# Antibody variants against 6-carboxy-5,6,7,8-tetrahydropterin synthase

The target synthase, from Nitrospinota: MYEVYVTTRFSAAHQLRGYDGKYENLHGHNWTASVTVEAKELDEIGVGIDFVELKRMVDDFLSKLDYHNINEVPPFDTQNPSAENIARWLFKQLEAAIDKQHARVKRVEVYETPESGAAYFE

The starting antibody Fv: VH: QVQLVQSGAEVKKPGSSVKVSCKASGYTIMKTLIHWVRQAPGQGLEWMGEIRPKVGYADYNQRFKGRVTITADESTSTAYMELSSLRSEDTAVYYCARMVELGTFAFDIWGQGTLVTVSS VL: DIVMTQTPLSLSVTPGQPASISCRSSQSFGRPIFDPFFHWYLQKPGQSPQLLIYEVSNRASGVPDRFSGSGSGTDFTLKISRVEAEDVGVYYCMQTLSEPYTFGQGTKLEIK

The two are predicted to dock like this:
């Protein structure tokens, strides 16, 4: 088994909705995302998955959040855009898009700051 | 062809305000962040704050909180920085700068700078 | 606030000789995935700052390959393999890891 990963960054604002329906103030972060994919075997040139293509795919999904208020981007118009929920969302988007015969999304990490992040894995 | 063009130099008295404009040419500011940086004569660079024009959210260096207001006008592709309660220490060149491209958190294009002189 | 400390603050170099500028962060960038929040700018005499190196080591468009950047964690370095007359100016490091974003004090490079 091989693991291939890519790391990318985006700039976006978000606001968390409290248990009593109250909102925290809208604020921005320079987010970091790291995606790990598992490959069972290498291709004829010794590559498990093309990480240029993987990064492009991740960037396409994150472009929906980049320079946005994440709270206005479905599903975050109803689900809190926490690092946990963003990580799970990105995982599910990539899982649906990837060629499952050759690779599997293993882990997505999302950081709102270097000290604060969440991971989703299956 | 992509550039940020700032308003002209200003001479101000202590206690007044100044509003500097920064107009994007060759692109629209809706997909970028605009930052403001100042440089006192013979000194280094000091970050003042930023705006995300699409969201309309501005963030400020706490040193200037209460005196700085940063805004943007989508229809004219122009950002503005207003500094109030001016003091002689606010004499500086004020730059706007663009932050673009996914995953790059650097200022790739800078305005020409606006000299603000505060003197009694 | 994260303090960025540059050394030396002034540098006088004979054309054709190498130059090296260090920038130290008061707070570690932590894991290498966060190092890309570090950048270098050059301000030539009478001009606005211009992006020189982004994300530690990537040269901005039009920057000659005699410029290189490296580092991680708390210590970052800009190197010029052979200084030319056009390299005169003040070099600033910057962090975008945490607000407020901060610059180093600047390193003035002059030709001897």
């Amino acid at each position: 088994m091989y693991e291939v990963y890519v790391t990318t960054r985006f700039s976006a604002a978000h606001q968390l909705r409290g248990y009593d329906g109250k909102y925290e103030n809208l604020h921005g972060h320079n987010w970091t995302a790291s995606v790990t994919v598992e490959a069972k075997e290498l291709d004829e040139i010794g590559v498990g998955i093309d990480f240029v293509e993987l990064k492009r795919m991740v960037d396409d999904f994150l472009s929906k959040l980049d320079y946005h208020n994440i709270n206005e981007v479905p599903p975050f118009d109803t689900q809190n855009p926490s690092a946990e929920n963003i990580a799970r969302w990105l995982f599910k988007q990539l899982e649906a898009a990837i060629d499952k015969q050759h690779a599997r999304v293993k882990r997505v990490e999302v950081y709102e700051t270097p000290e604060s992040g969440a991971a989703y894995f299956e | 062809q992509v550039q940020l063009v700032q308003s002209g130099a200003e001479v101000k008295k202590p206690g007044s305000s100044v509003k500097v404009s920064c107009k994007a040419s060759g692109y629209t500011i809706m997909k970028t962040l605009i930052h403001w940086v100042r440089q006192a004569p013979g000194q280094g660079l000091e970050w003042m704050g930023e705006i995300r024009p699409k969201v309309g959210y501005a963030d400020y260096n706490q040193r200037f909180k209460g005196r700085v207001t940063i805004t943007a006008d989508e229809s004219t592709s122009t950002a503005y920085m207003e500094l109030s309660s001016l003091r002689s220490e606010d004499t500086a060149v004020y730059y706007c700068a663009r932050m673009v491209e996914l995953g790059t958190f650097a200022f790739d294009i800078w305005g020409q700078g606006t000299l603000v002189t505060v003197s009694s | 606030d994260i303090v960025m400390t540059q050394t030396p603050l002034s540098l006088s170099v004979t054309p054709g000789q190498p130059a090296s500028i260090s920038c130290r962060s008061s707070q570690s960038f932590g894991r290498p995935i966060f190092d890309p929040f570090f950048h270098w700018y050059l301000q030539k005499p009478g001009q606005s700052p211009q992006l020189l190196i982004y994300e530690v080591s990537n040269r901005a468009s039009g920057v000659p390959d005699r410029f290189s950047g490296s580092g991680s964690g708390t210590d970052f370095t800009l190197k010029i393999s052979r200084v030319e007359a056009e390299d005169v100016g003040v070099y600033y490091c910057m962090q975008t890891l945490s607000e407020p974003y901060t610059f180093g004090q600047g390193t003035k490079l002059e030709i001897k």

The heavy chain meets the target around R9–S11, L26–N30 and D66–N69, while the light chain covers T7, R9, N30, Y111 and P114. Binder residues carry H: (heavy) or L: (light) and are numbered sequentially along each chain; target residues have no prefix. All structures and binding changes are computed, and none is confirmed by measurement. Each variant is made from the best design so far, the baseline.

## I to N at L:33, F to W at L:37

L:I33 rests against T7 and Y111, and L:F37 against R9 and N30. Could N and W in their respective places boost affinity?

No, predicted binding falls. The variant has no reliable pose, so neither substitution can be singled out.

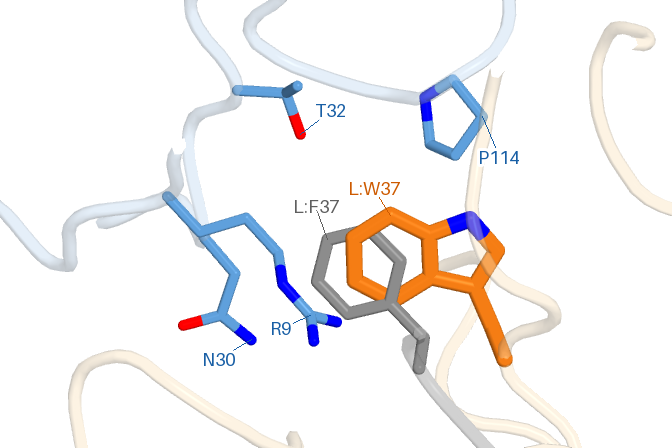
F to W at L:37 near R9, N30 and T32, with the old side chain gray, the new one orange and target residues blue. Dashes in these pictures mark polar contacts in a single prediction; some don't hold up in repeat predictions, and the text doesn't count them.

## K to M at H:31, P to L at L:36

H:K31 grazes Y67, and L:P36 lies against R9. Judge the variant with M and L here: does binding drop?

Yes, it is predicted to drop, and the pose becomes uncertain. Proline may help shape CDR-L1, but its effect is not isolated.

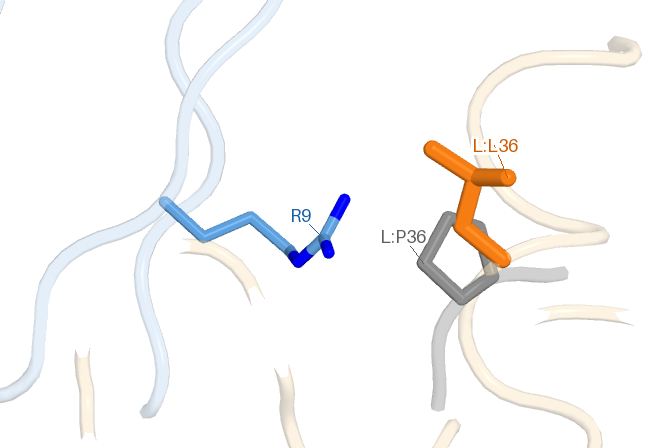
P to L at L:36 beside R9.

## L to E at H:102

H:L102, in CDR-H3, contacts F10, D59 and D66. Should L to E at this position weaken binding?

No, it should stay about the same. Glutamate only brushes Y67, and the H:G103–R9 backbone bond and L:I33–Y111 contact disappear. The contacts do not explain this tolerance.

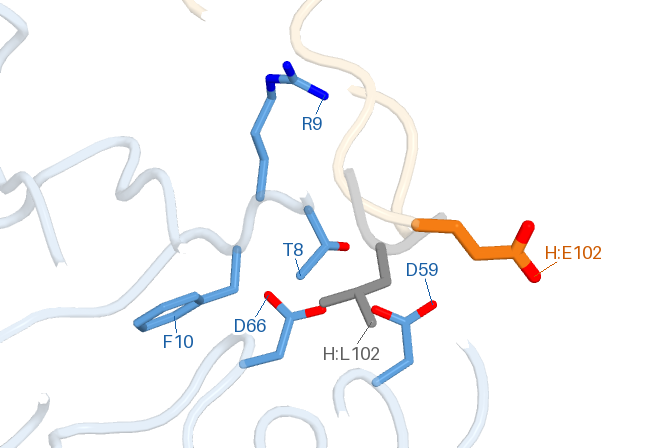
L to E at H:102 near F10, D59 and D66.

## Y to H at H:57, E to S at H:101

H:Y57 leans on L26 and H27, while H:E101 hardly reaches Y67. Do histidine and serine here make the binder stick better?

Yes, predicted binding improves, and both enter the baseline. H:H57 touches L26 and hydrogen-bonds to its backbone, while H:S101 hydrogen-bonds to D66 and, through its backbone, to Y67. Removing a negative charge near D66 may help, though either substitution could be responsible.

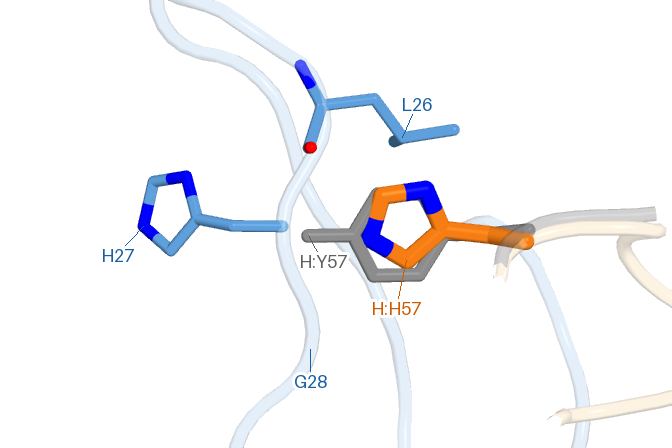
Y to H at H:57 near L26, H27 and G28.

## F to I at L:34

L:F34, in CDR-L1, sits against T32, Y111 and P114. Up, down or flat: where does F to I take binding?

Down, and steeply, in the prediction. No dependable pose emerges. Branched isoleucine probably cannot replace a flat ring's fit against tyrosine and proline.

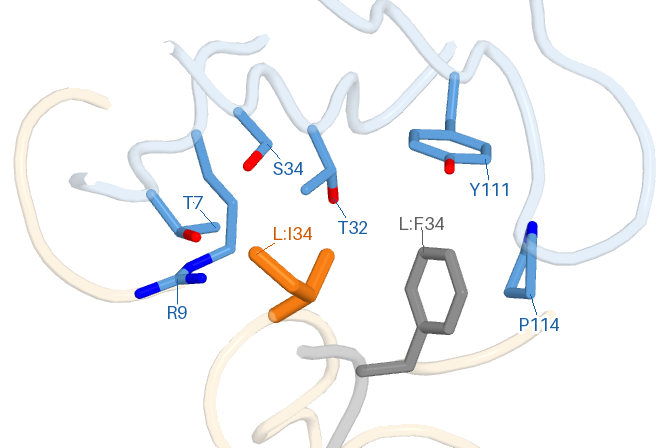
F to I at L:34, laid onto the baseline pose near T32, Y111 and P114.

## S to F at H:101

H:S101 hydrogen-bonds to D66 and Y67. Could S to F at this position boost affinity?

No, it is expected to reduce binding. Phenylalanine still touches Y67 but loses both bonds, suggesting that a small polar residue suits this loop better.

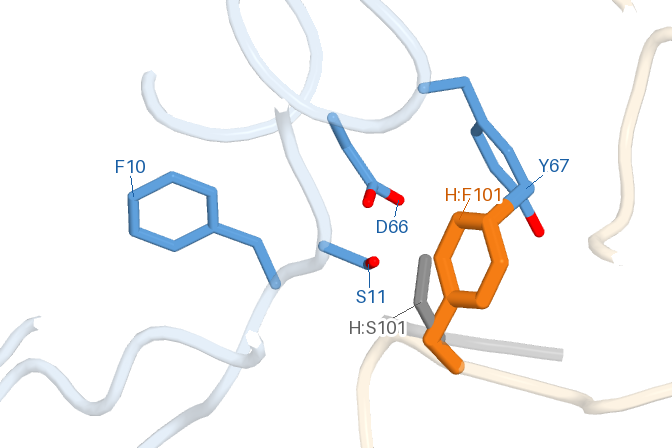
S to F at H:101 near D66 and Y67.

## F to M at L:37

L:F37 contacts R9 and N30. Judge the F to M variant: does binding drop?

No, predicted binding holds steady. Methionine keeps only the R9 contact, and H:S101 loses its backbone bond to Y67. An aromatic ring appears unnecessary here.

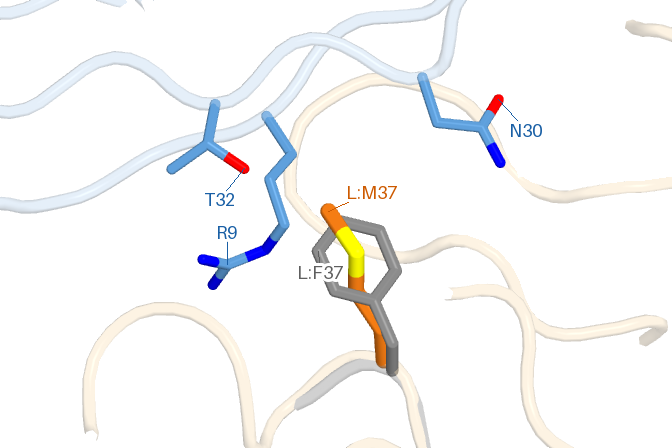
F to M at L:37 near R9, N30 and T32.

## H to L at H:57

H:H57, in CDR-H2, touches L26 and bonds to its backbone. Should the H to L variant bind worse than the baseline?

No, it is predicted to bind better and becomes the baseline. Leucine gives up the hydrogen bond but lies against both L26 and H27, while H:L33 loses contact with S11. Nonpolar fit seems to matter more here than that bond.

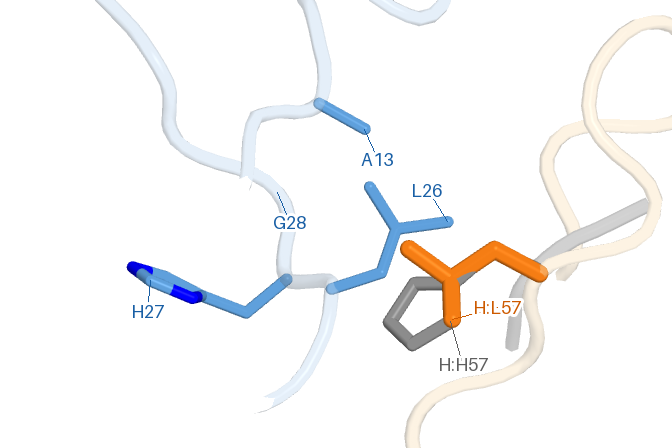
H to L at H:57 near A13, L26 and H27.

## G to S at H:103

H:G103 has no consistent target contact in this baseline. Does G to S make the binder stick better?

No, modelled binding stays roughly where it was. Serine finds no lasting partner either, which may be why it adds nothing.

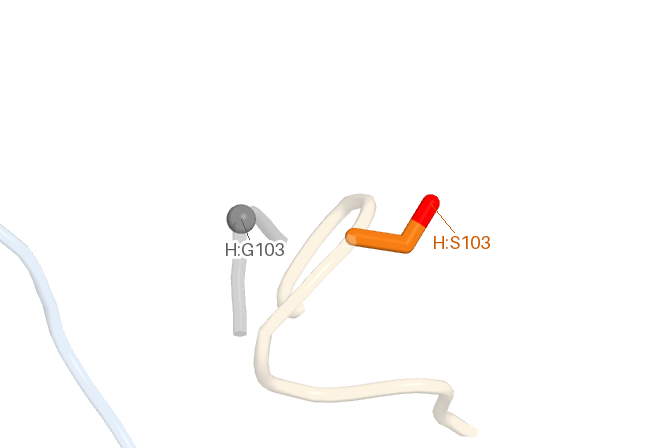
G to S at H:103, with no target residue close enough to draw.

## F to L at H:105, F to Q at L:37

H:F105 spans R9, F10, S11 and N30, and L:F37 shares R9 and N30. Up, down or flat: how do leucine and glutamine here affect binding?

Flat, by the prediction. H:L105 keeps R9 and N30, while L:Q37 only skims the surface. Nearby bonds rearrange: the R9 backbone bond passes from H:L102 to H:G103, H:L102 gains one to D66, and H:S101 loses one to Y67. These shifts may offset the reduced packing.

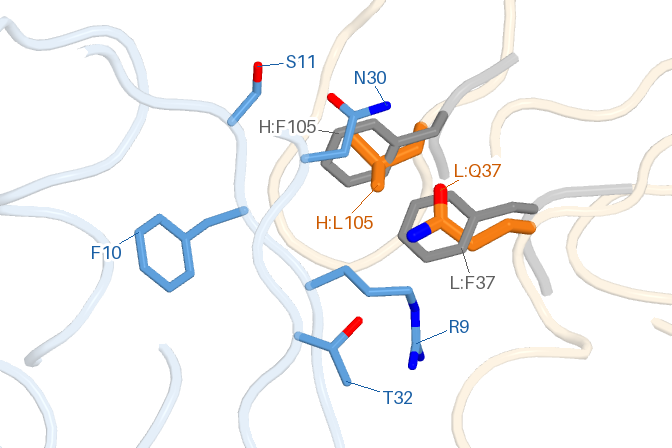
F to L at H:105 and F to Q at L:37 near R9, F10, S11 and N30.

## F to I at L:34

With H:L57 now in the baseline, L:F34 still meets T32, Y111 and P114. Could F to I boost affinity in this setting?

No, predicted binding again falls sharply, with no trustworthy pose. The heavy-chain improvement apparently cannot make up for losing this ring.

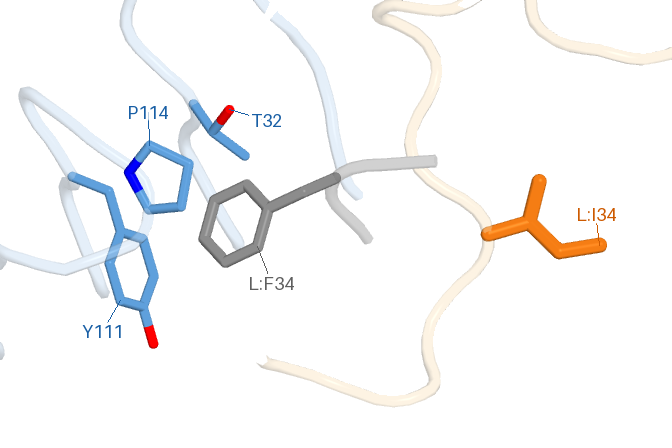
F to I at L:34, overlaid on the baseline pose beside T32, Y111 and P114.

## T to G at H:32, D to E at H:59

H:T32 just reaches Y67, and H:D59 just reaches G28. Judge the variant with glycine and glutamate here: does binding drop?

No, predicted binding climbs, and both join the baseline. H:E59 hydrogen-bonds to the G28 backbone, plausibly thanks to its extra carbon. H:G32 still only grazes Y67, but H:K31 and H:K54 now settle against that residue. In CDR-H3, bonds to Y67 and R9 are lost and one to D66 is gained. The credit cannot be divided between the substitutions.

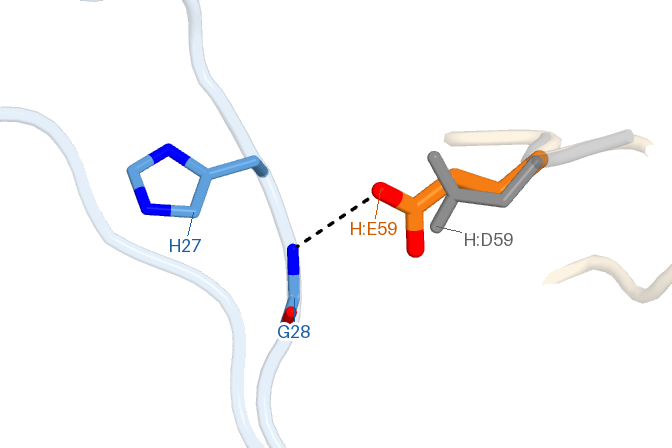
D to E at H:59 near H27 and G28.

## L to R at H:102

H:L102 now contacts L62, S63 and D66, with a backbone bond to D66. Should the L to R variant bind worse than the baseline?

No, it is expected to bind about as well. Arginine forms a salt bridge with D66 and bonds to the D59 backbone, but the H:G103–R9 bond and H:K31–Y67 contact vanish. Gains and losses may cancel, and the baseline keeps leucine.

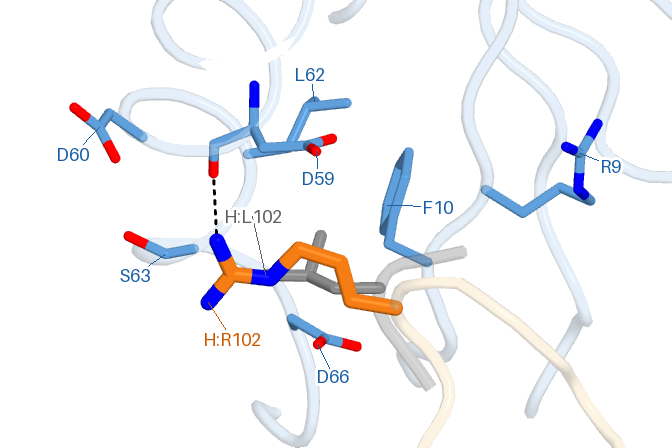
L to R at H:102 near D59, S63 and D66.

## T to I at L:96

L:T96, in CDR-L3, hydrogen-bonds to N30 through its backbone. Does T to I make the binder stick better?

Yes, computed binding improves, and isoleucine is carried forward. It scarcely meets N30, and L:F37 loses its N30 contact. However, H:R52 gains contact with A12 and a bond to the H29 backbone, while H:L33 regains S11. The benefit may be indirect, through the seating of the heavy chain.

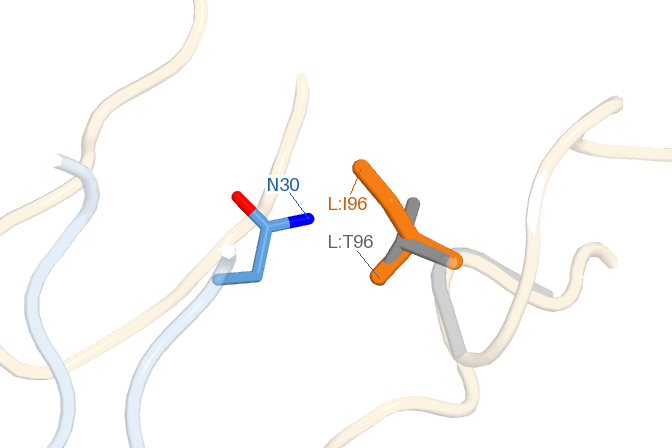
T to I at L:96 beside N30.

## G to T at H:32, L to E at H:33

In CDR-H1, H:G32 brushes Y67 and H:L33 rests on S11. Up, down or flat: how do threonine and glutamate here affect binding?

Down, in the prediction. H:E33 hydrogen-bonds to S11, but H:R52 loses A12 and H29, and H:K54 loses Y67. Burying a charge may be costly, or threonine may undo a useful loop shape.

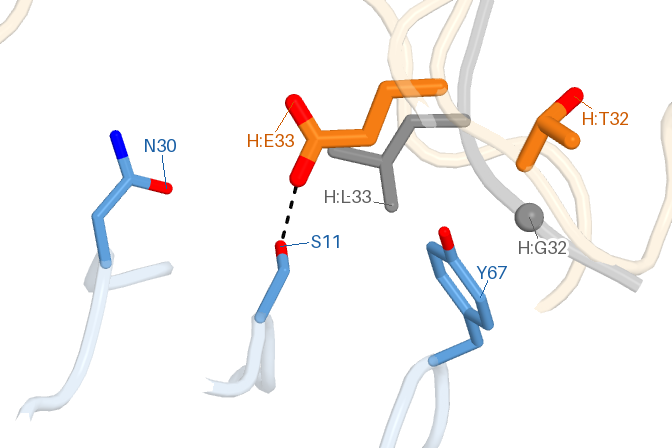
G to T at H:32 and L to E at H:33 near S11, N30 and Y67.

## The best design and what the target wants

The best design overall: VH: QVQLVQSGAEVKKPGSSVKVSCKASGYTIMKGLIHWVRQAPGQGLEWMGEIRPKVGLAEYNQRFKGRVTITADESTSTAYMELSSLRSEDTAVYYCARMVSLGTFAFDIWGQGTLVTVSS VL: DIVMTQTPLSLSVTPGQPASISCRSSQSFGRPIFDPFFHWYLQKPGQSPQLLIYEVSNRASGVPDRFSGSGSGTDFTLKISRVEAEDVGVYYCMQILSEPYTFGQGTKLEIK

It carries T to G at position H:32, Y to L at H:57, D to E at H:59, E to S at H:101 and T to I at L:96. It is predicted to bind far better than the start, with a confidently modelled interface.

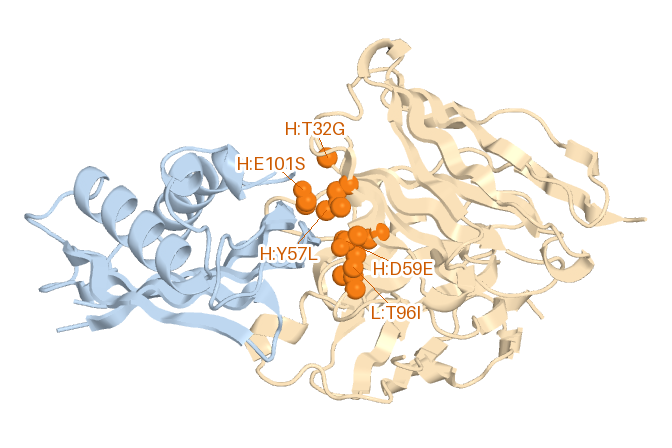
The final complex, with the target pale blue, the binder pale orange and changed side chains as orange spheres.

The predictions most clearly favor keeping the aromatic L:F34 against T32, Y111 and P114. They also favor leucine at H:57 beside L26 and H27, a small hydrogen-bonding residue at H:101 beside D66, and isoleucine at L:96. Glycine at H:32 and glutamate at H:59 are favored as a pair. Positions H:102, H:103 and L:37 tolerate some changes without benefit, as does H:105 in one paired variant.

The predictions argue against isoleucine at L:34 and a bulky ring at H:101. Three pairs also fare poorly, with the blame unresolved: L:N33 with L:W37, H:M31 with L:L36, and H:T32 with H:E33.